The target surface that the binder covers is a patchwork of loops, short strands and part of a helix, drawn mostly from the C-terminal portion of the chain. It belongs to a DUF4384 domain-containing protein from an unclassified Bradyrhizobium.

Target sequence: MRLFRPVGVVSFCLAVTASAVAWAQNANPASVTLRMMPEKSVDIGTKVSFRVSTKKAGYLLLLDVDADGKMSQIFPSPELLARSAGKDINFVKAGDELQVPTAAAKQQGFEYVITPPTGTATVVAILSERRVQILDLPDLPKKLQTQADAVTYLATWTSELRIPDSDSGKLLQNSWSFDVKQYSIQ

Starting minibinder sequence: MKDFLSKEEAKQLYRAILALGNDEDIAKILKKLSKKEFKQVYDFAKERSSKNANFILEKYKKIFKQ

Modelled complex:
């Protein structure tokens, strides 16, 4: 009945809390590194790409948070998921470097183009230990104050998630890593 | 023991199921739910205004009818 929640005595709850604090304080950049090209400041209409390198194997997601706090998933995109029969479409190996859009996707006409609103936006790379292909998170606050604030928000949300085992259906704990880059639109 | 979910349990199951991102895996999990439990997850998804909620409503609503 309540198998989907972390359940425990005070010490179990404290261990979960301690892990979340360590994660937020360090932003866990050792496991995944994100670069946006071009970086820092871009005009509306600029075509951009992302490069992600990882130190651990896992399932990669990229999310964008616009200046109004609206979240969208850049990778894997809904279109990519719809075309794929494979479960591991966003799996990356330790030491891999991935460009989004890939060269093949660019050749097919896929591109990421900067759109309104102007202001500060955020791109987040997320590396999940277990297979995760879609995150349905609530929108982030309209204006993030720091990269650490963005990481703390995502860490808090992901710490509550359990990932179902596809065979048993049991909800299991998962490890997450983040890298966050803020950029200015206009 | 019970044939229903709390509101929080339905929310957590909805979030976890959508994270799978694959219809086959999602169907495996949904098939383990009772019809009552599935309706609770479905109703939670219907209250939301998101692309993923609409996905749940459209792809699996015929299961809910029974």
């Amino acid at each position: 009945m309540r198998l989907f929640r972390p359940v425990g005595v005070v010490s179990f709850c404290l261990a979960v809390t301690a892990s979340a604090v360590a994660w937020a304080q360090n932003a866990n950049p050792a496991s995944v590194t994100l670069r946006m090209m071009p970086e820092k400041s871009v005009d509306i209409g600029t075509k951009v790409s992302f490069r992600v390198s990882t130190k651990k194997a896992g399932y990669l997601l990229l999310l964008d948070v616009d200046a109004d706090g609206k979240m969208s998933q850049i990778f894997p995109s809904p279109e990519l998921l719809a075309r794929s029969a494979g479960k591991d479409i966003n799996f990356v190996k330790a030491g891999d470097e991935l460009q989004v859009p890939t060269a093949a996707a660019k050749q097919q006409g896929f591109e990421y183009v900067i759109t309104p609103p102007t202001g500060t936006a955020t791109v987040v790379a997320i590396l999940s230990e277990r297979r995760v292909q879609i995150l349905d998170l609530p929108d982030l606050p309209k204006k993030l104050q720091t990269q650490a604030d963005a990481v703390t928000y995502l860490a808090t949300w992901t710490s509550e998630l359990r990932i179902p085992d596809s065979d048993s259906g049991k909800l299991l704990q998962n490890s997450w890593s983040f890298d966050v880059k803020q950029y200015s639109i206009q | 023991m019970k044939d229903f979910l709390s509101k929080e349990e339905a929310k957590q199951l909805y979030r976890a199921i959508l994270a799978l991102g694959n219809d086959e895996d999602i169907a495996k999990i949904l098939k383990k739910l009772s019809k009552k439990e599935f309706k609770q997850v479905y109703d939670f998804a219907k209250e939301r205004s998101s692309k993923n909620a609409n996905f749940i409503l459209e792809k699996y609503k015929k299961i809910f009818k029974q």

The binder has 66 residues, and the model cannot initially place it on the target with confidence. Every structure and outcome here is a computer prediction, and none is a measurement of binding. Residues numbered above 66 are the target's, and lower numbers are the binder's unless stated otherwise.

## Round 1: Four nonpolar replacements

With A16F, L18I, R48A and N52V, the design ranks about level with the start, which is retained. In helix 1, Phe16 lies against Ile163 and Pro164, and Ile18 against Leu137 and Pro138. Val52 in helix 4 also meets Pro138, while Ala48 in helix 3 makes no lasting contact. These nonpolar pairings bring no evident gain.

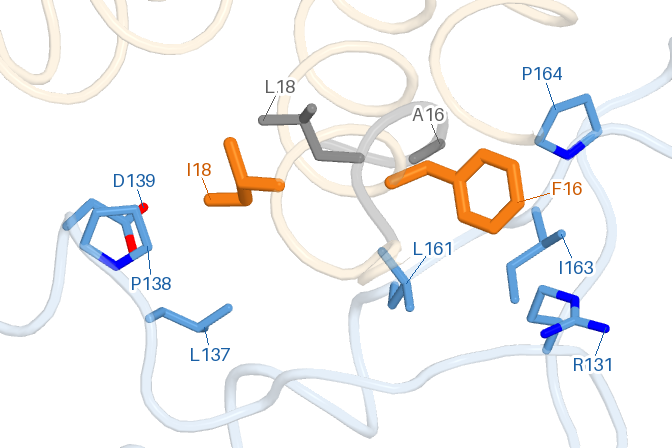
A16F and L18I near the target's Leu137, Pro138, Ile163 and Pro164, with old side chains gray, new ones orange and target residues blue. The close-ups each come from a single predicted structure, whose polar contacts are dashed; the discussion ignores those that don't recur across predictions.

## Round 2: Positions 14 and 20

Y14R and L20W, both in helix 1, rank lower than the start and are dropped. Neither design has a reliable placement, so contacts cannot explain the difference.

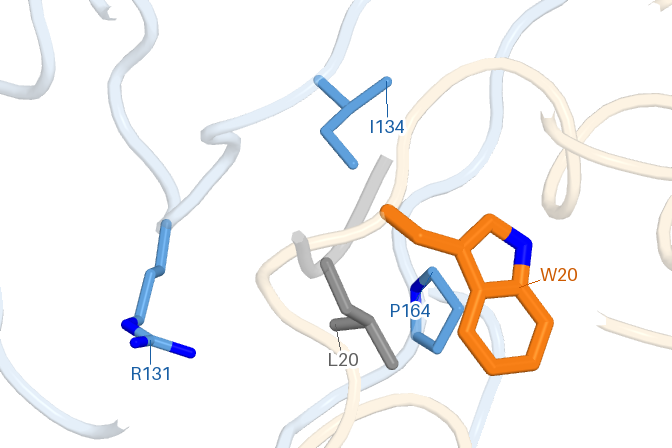
L20W beside the target's Arg131, Ile134 and Pro164.

## Round 3: Position 12

Q12E is predicted to be very helpful and gives the best design so far. The binder now has a defined position, with Glu12 in helix 1 forming a salt bridge to Arg162 and resting against Leu171. Glutamate is nearly the same size as glutamine, so its negative charge is probably what secures the helix beside the arginine.

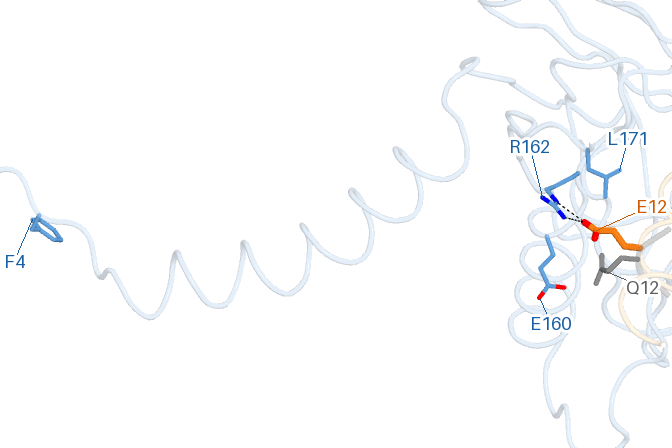
Q12E with the target's Glu160, Arg162 and Leu171.

## Round 4: Position 13

L13Y ranks far lower than the Glu12 design and is not kept. Leu13 has no stable target contact, yet tyrosine here leaves the complex uncertain. The larger ring may be hard to accommodate among these particular neighbours.

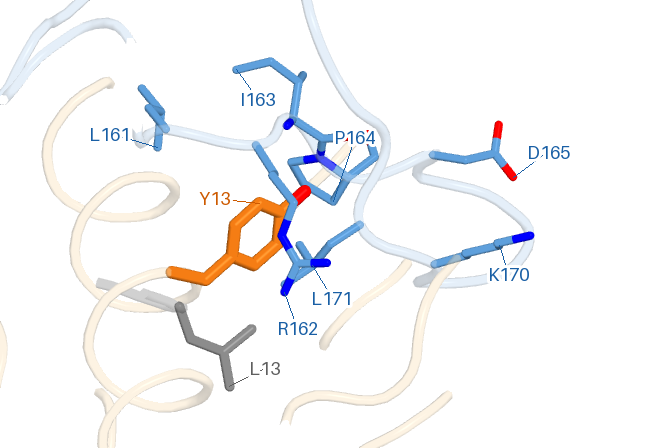
L13Y, laid onto the earlier design's pose, near the target's Arg162, Pro164 and Leu171.

## Round 5: Position 18

The change L18M is predicted to be very harmful, so leucine stays. Leu18 in helix 1 sits against Ile134 and Asp136, which methionine only grazes. Lys11 and Arg15 also lose contact with Trp157, and Arg15 with Leu161. Leucine's branched shape may seat the helix better than a flexible, unbranched chain.

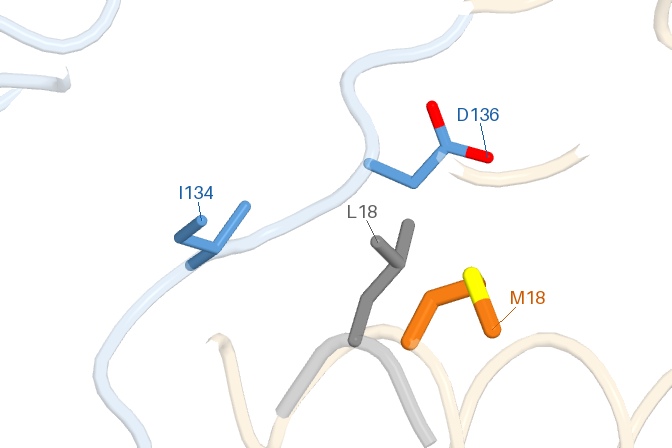
L18M beside the target's Ile134 and Asp136.

## Round 6: Around the first loop

Combining L18W, G21V, N22S and E24Q ranks far lower, and the set is discarded. Beforehand, Leu18 contacts Ile134 and Asp136, the loop's Gly21 brushes Gln133, Asn22 leans on Lys87, and Glu24 in helix 2 forms a salt bridge with that lysine. Afterwards the binder cannot be placed reliably. Added bulk or lost charge could be responsible.

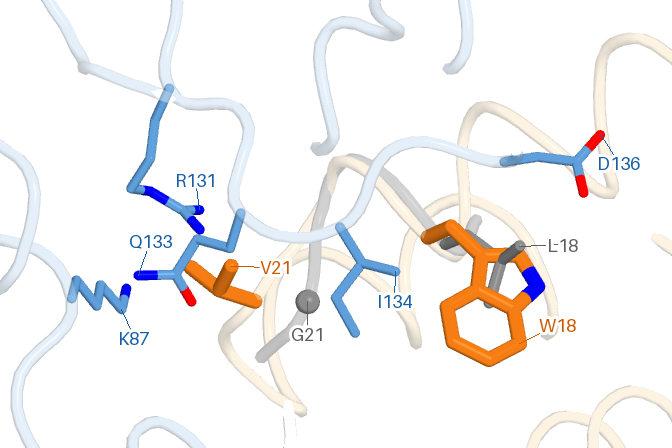
L18W and G21V, laid onto the earlier design's pose, near the target's Gln133, Ile134 and Asp136.

## Round 7: Positions 20 and 24

L20F with E24I is predicted to do great harm and is rejected. Leu20 normally touches Pro164 and hydrogen-bonds through its backbone to Arg131, while Glu24 pairs with Lys87. The variant has no dependable placement. Isoleucine cannot form that salt bridge and phenylalanine may crowd the proline, but their effects are not separated.

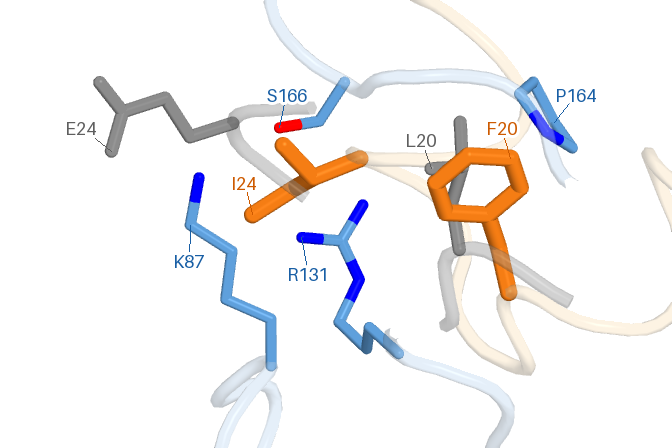
L20F and E24I with the target's Lys87, Arg131 and Pro164.

## Round 8: Two basic residues

R15K and K28L together rank much lower and are set aside. Arg15 hydrogen-bonds to the backbone of Trp157 and lies along Trp157 and Leu161. Lys28 in helix 2 touches Ser166 and forms a salt bridge with Asp167. The variant's position is uncertain, perhaps because lysine lacks arginine's flat hydrogen-bonding tip, or because leucine carries no charge.

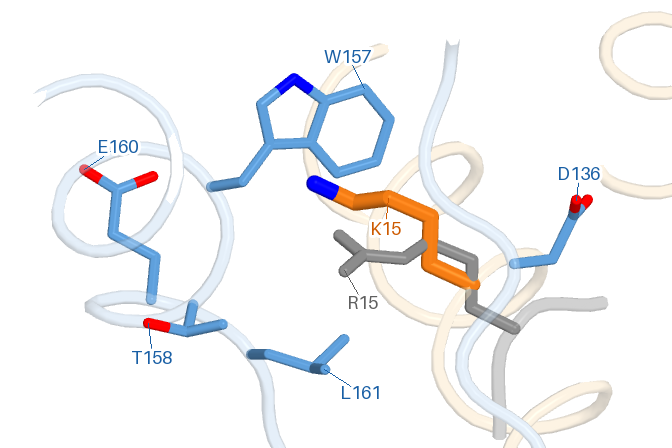
R15K near the target's Trp157, Glu160 and Leu161.

## Round 9: Changes across three helices

L13Y, I29Q, I56L and K61E are jointly predicted to be helpful, and all enter the best design so far. Tyr13 now reaches Leu171. Where Ile29 in helix 2 only touched Ser166, Gln29 contacts Pro164 and hydrogen-bonds to the backbone of Asp165 and Ser166. Lys28 gains hydrogen bonds to Ser166, while Asp25 loses its hold there. Positions 56 and 61 in helix 4 stay off the interface.

Glutamine's amide suits exposed backbone, although no single change can be credited. Since L13Y alone ranks far lower in round 4, its effect seems to depend on the accompanying changes.

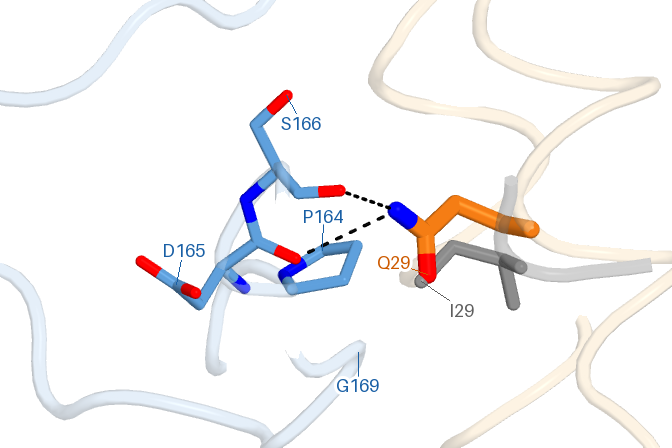
I29Q with the target's Pro164, Asp165 and Ser166.

## Round 10: Helices 1 and 2

The variant carrying Y13H, R15I, A19V and D25F ranks far lower and goes no further. Its placement is unreliable, whereas the parent has Tyr13 against Leu171, Arg15 bonded to Trp157 and Glu160, and Asp25 in salt bridges with Lys87 and Arg131. Ala19 also makes backbone hydrogen bonds with Gln133 and Ile134. Losing charged partners, or crowding that close approach with valine, could explain the drop.

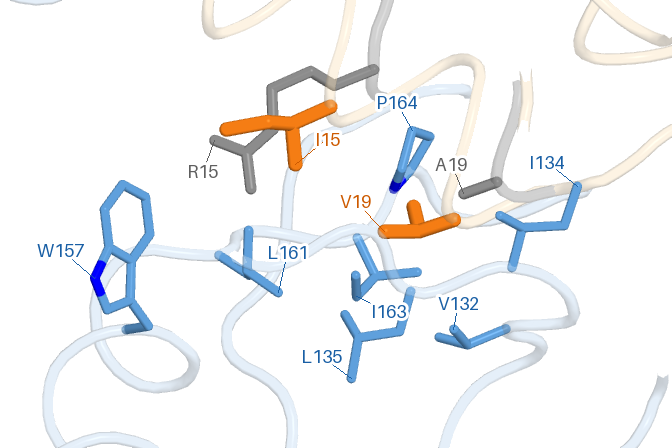
A19V and R15I near the target's Ile134, Trp157 and Leu161.

## Round 11: Positions 11 and 15

K11L with R15W is predicted to be strongly harmful and is not adopted. Lys11 touches Trp157, but Leu11 only skims Asp139. Trp15 spreads over Asp136, Leu137, Pro138 and Trp157, giving up arginine's hydrogen bond to Trp157 and salt bridge to Glu160. Ser50 gains a bond to Asp136, while Tyr14 loses packing there and Lys28 loses a bond to Ser166. Aromatic bulk appears a poor substitute for the polar contacts.

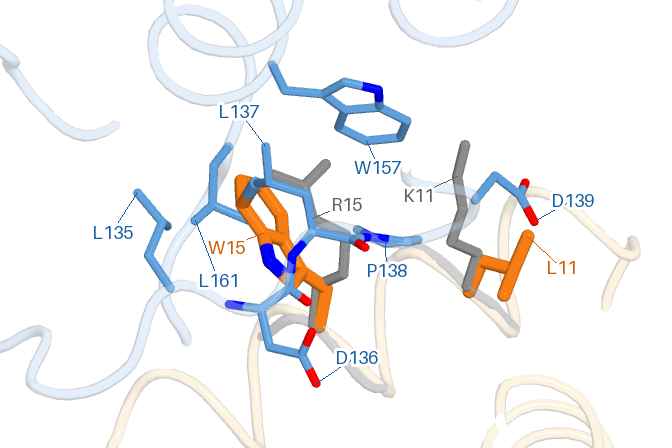
R15W and K11L, with the old binder laid onto the new pose, near the target's Pro138, Asp139 and Trp157.

## Round 12: Position 37

E37Q is predicted to be harmless but no improvement, so Glu37 remains. Neither side chain at this helix 3 position engages the target. A salt bridge between Glu24 and Lys87 reappears without lifting the ranking.

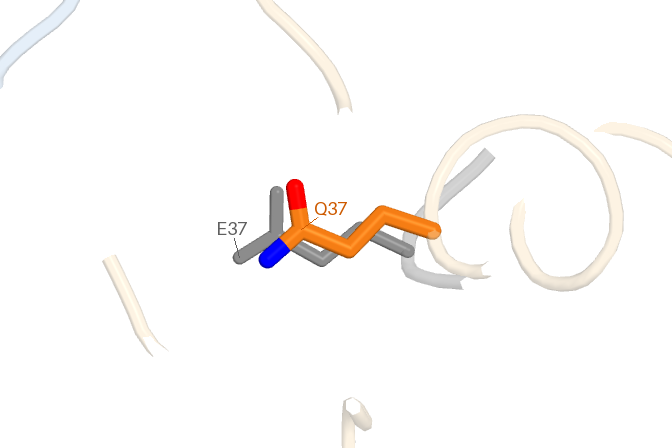
E37Q, with no target residue close enough to be drawn.

## Round 13: Positions 12 and 14

Together, E12H and Y14R rank far lower, and both are left behind. The parent's Glu12 pairs with Arg162, and its Tyr14 lies against and hydrogen-bonds to Asp136, but the variant cannot be positioned with confidence. Losing the negative charge is a plausible cause given round 3, though Y14R also belongs to the lower-ranked pair in round 2.

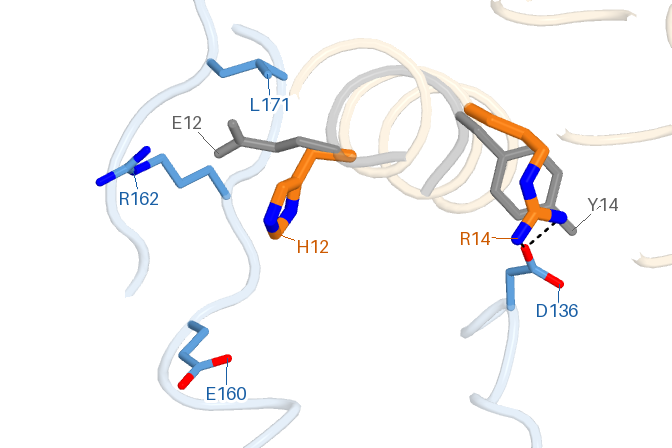
E12H and Y14R with the target's Asp136, Arg162 and Leu171.

## Round 14: Positions 39 and 60

K39Q and Y60M rank higher as a pair and join the best design so far. These positions, in helices 3 and 4, have no persistent target contact before or after. The interface does not explain the gain, which might arise within the binder's own fold.

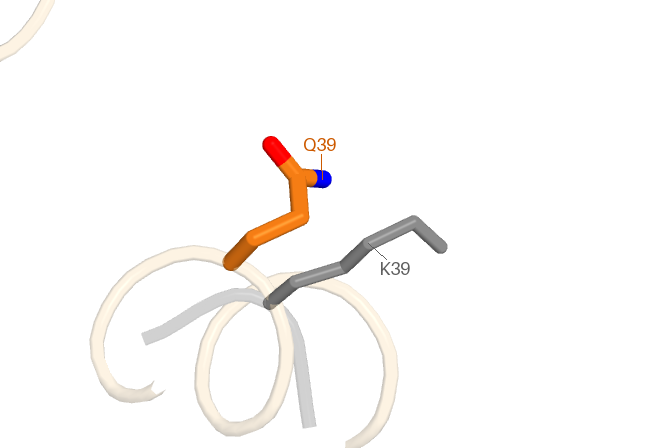
K39Q, with no target residue close enough to be drawn.

## Round 15: Position 19

A19S leaves the ranking essentially unchanged, and alanine is retained. Serine preserves the backbone hydrogen bonds with Gln133 and Ile134, and Ala16 gains contact with Leu171. Because position 19 bonds through its main chain, another small side chain can probably serve equally well.

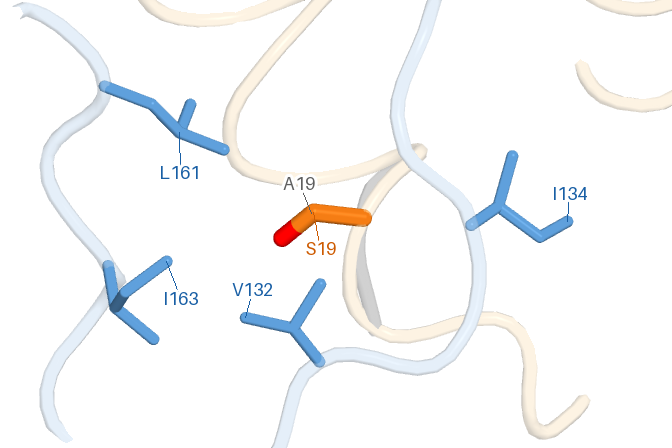
A19S near the target's Val132, Ile134 and Leu161.

## Round 16: Position 14

Y14H is predicted to be harmful, so tyrosine stays. Like tyrosine, histidine touches and hydrogen-bonds to Asp136. However, Asn52 trades its bond to Asp136 for contacts with Ile134 and the Leu135 backbone, and Lys51 gains a salt bridge to Glu79. This rearrangement may matter, but the contacts at position 14 do not explain the loss.

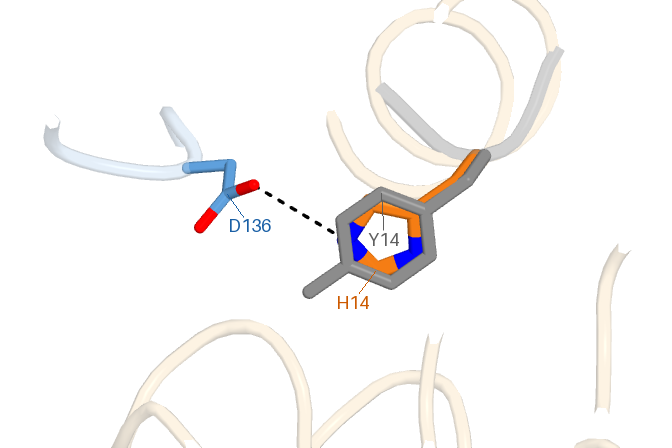
Y14H beside the target's Asp136.

## Round 17: Positions 18 and 24

L18Q with E24R ranks much lower and is dropped. Gln18 keeps Asp136 but loses Ile134, and Arg24 cannot replace glutamate's salt bridge to Lys87. The Asp25 bridge to Lys87 also disappears, as do the hydrogen bonds from Asn22 to Gln133 and Asn52 to Asp136, although Ser50 and Asn52 make new contacts with Asp136. A polar group facing isoleucine and a positive charge near lysine both look ill matched.

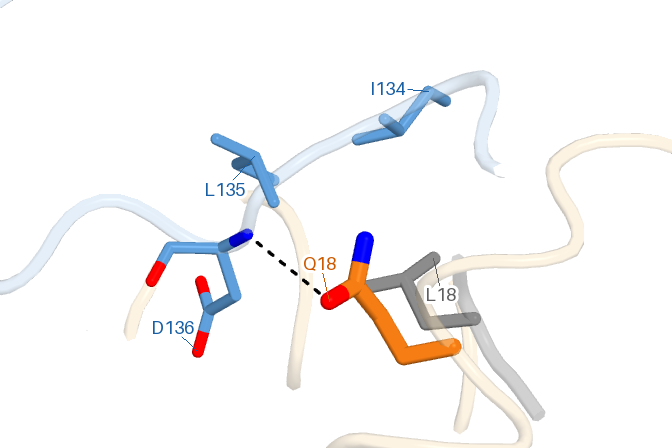
L18Q with the target's Ile134, Leu135 and Asp136.

## The final design and the target's preferences

The best design overall comes from round 14 and carries Q12E, L13Y, I29Q, K39Q, I56L, Y60M and K61E. It ranks far higher than the start and has a confidently predicted interface.

Final sequence: MKDFLSKEEAKEYYRAILALGNDEDIAKQLKKLSKKEFQQVYDFAKERSSKNANFLLEKMEKIFKQ

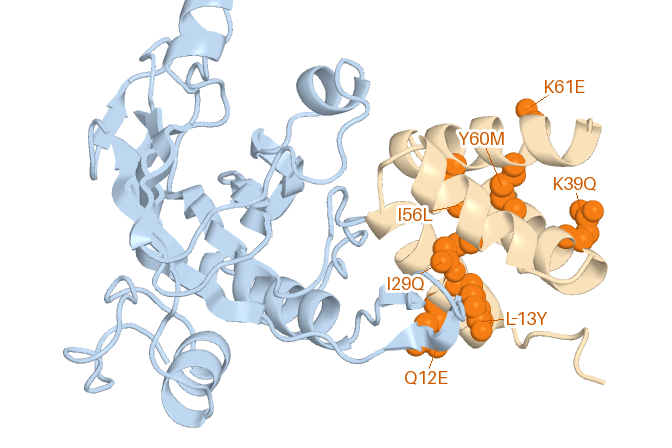
The whole final complex, with the target pale blue, the binder pale orange and side chains that differ from the start as orange spheres.

The predictions favor an interface carried mainly by helices 1 and 2. Single changes support a negative charge at position 12 facing Arg162, leucine at 18 against Ile134, and tyrosine at 14 beside Asp136. Alanine or serine suits position 19, where the two backbones meet.

Evidence from combined changes is less direct. It favors Arg15 against Trp157 and Leu161, Leu20 against Pro164, acidic residues at 24 and 25 for Lys87, Lys28 for Asp167, and Gln29 for the backbone of Asp165 and Ser166. The final model adds support from Arg48 and Asn52 at Asp136, and Phe55 at Ile134.

The predictions argue against methionine at 18, histidine at 14, and tyrosine at 13 without its round 9 companions. They also discourage combinations that remove charged partners or add bulk at positions 15 and 18 through 21.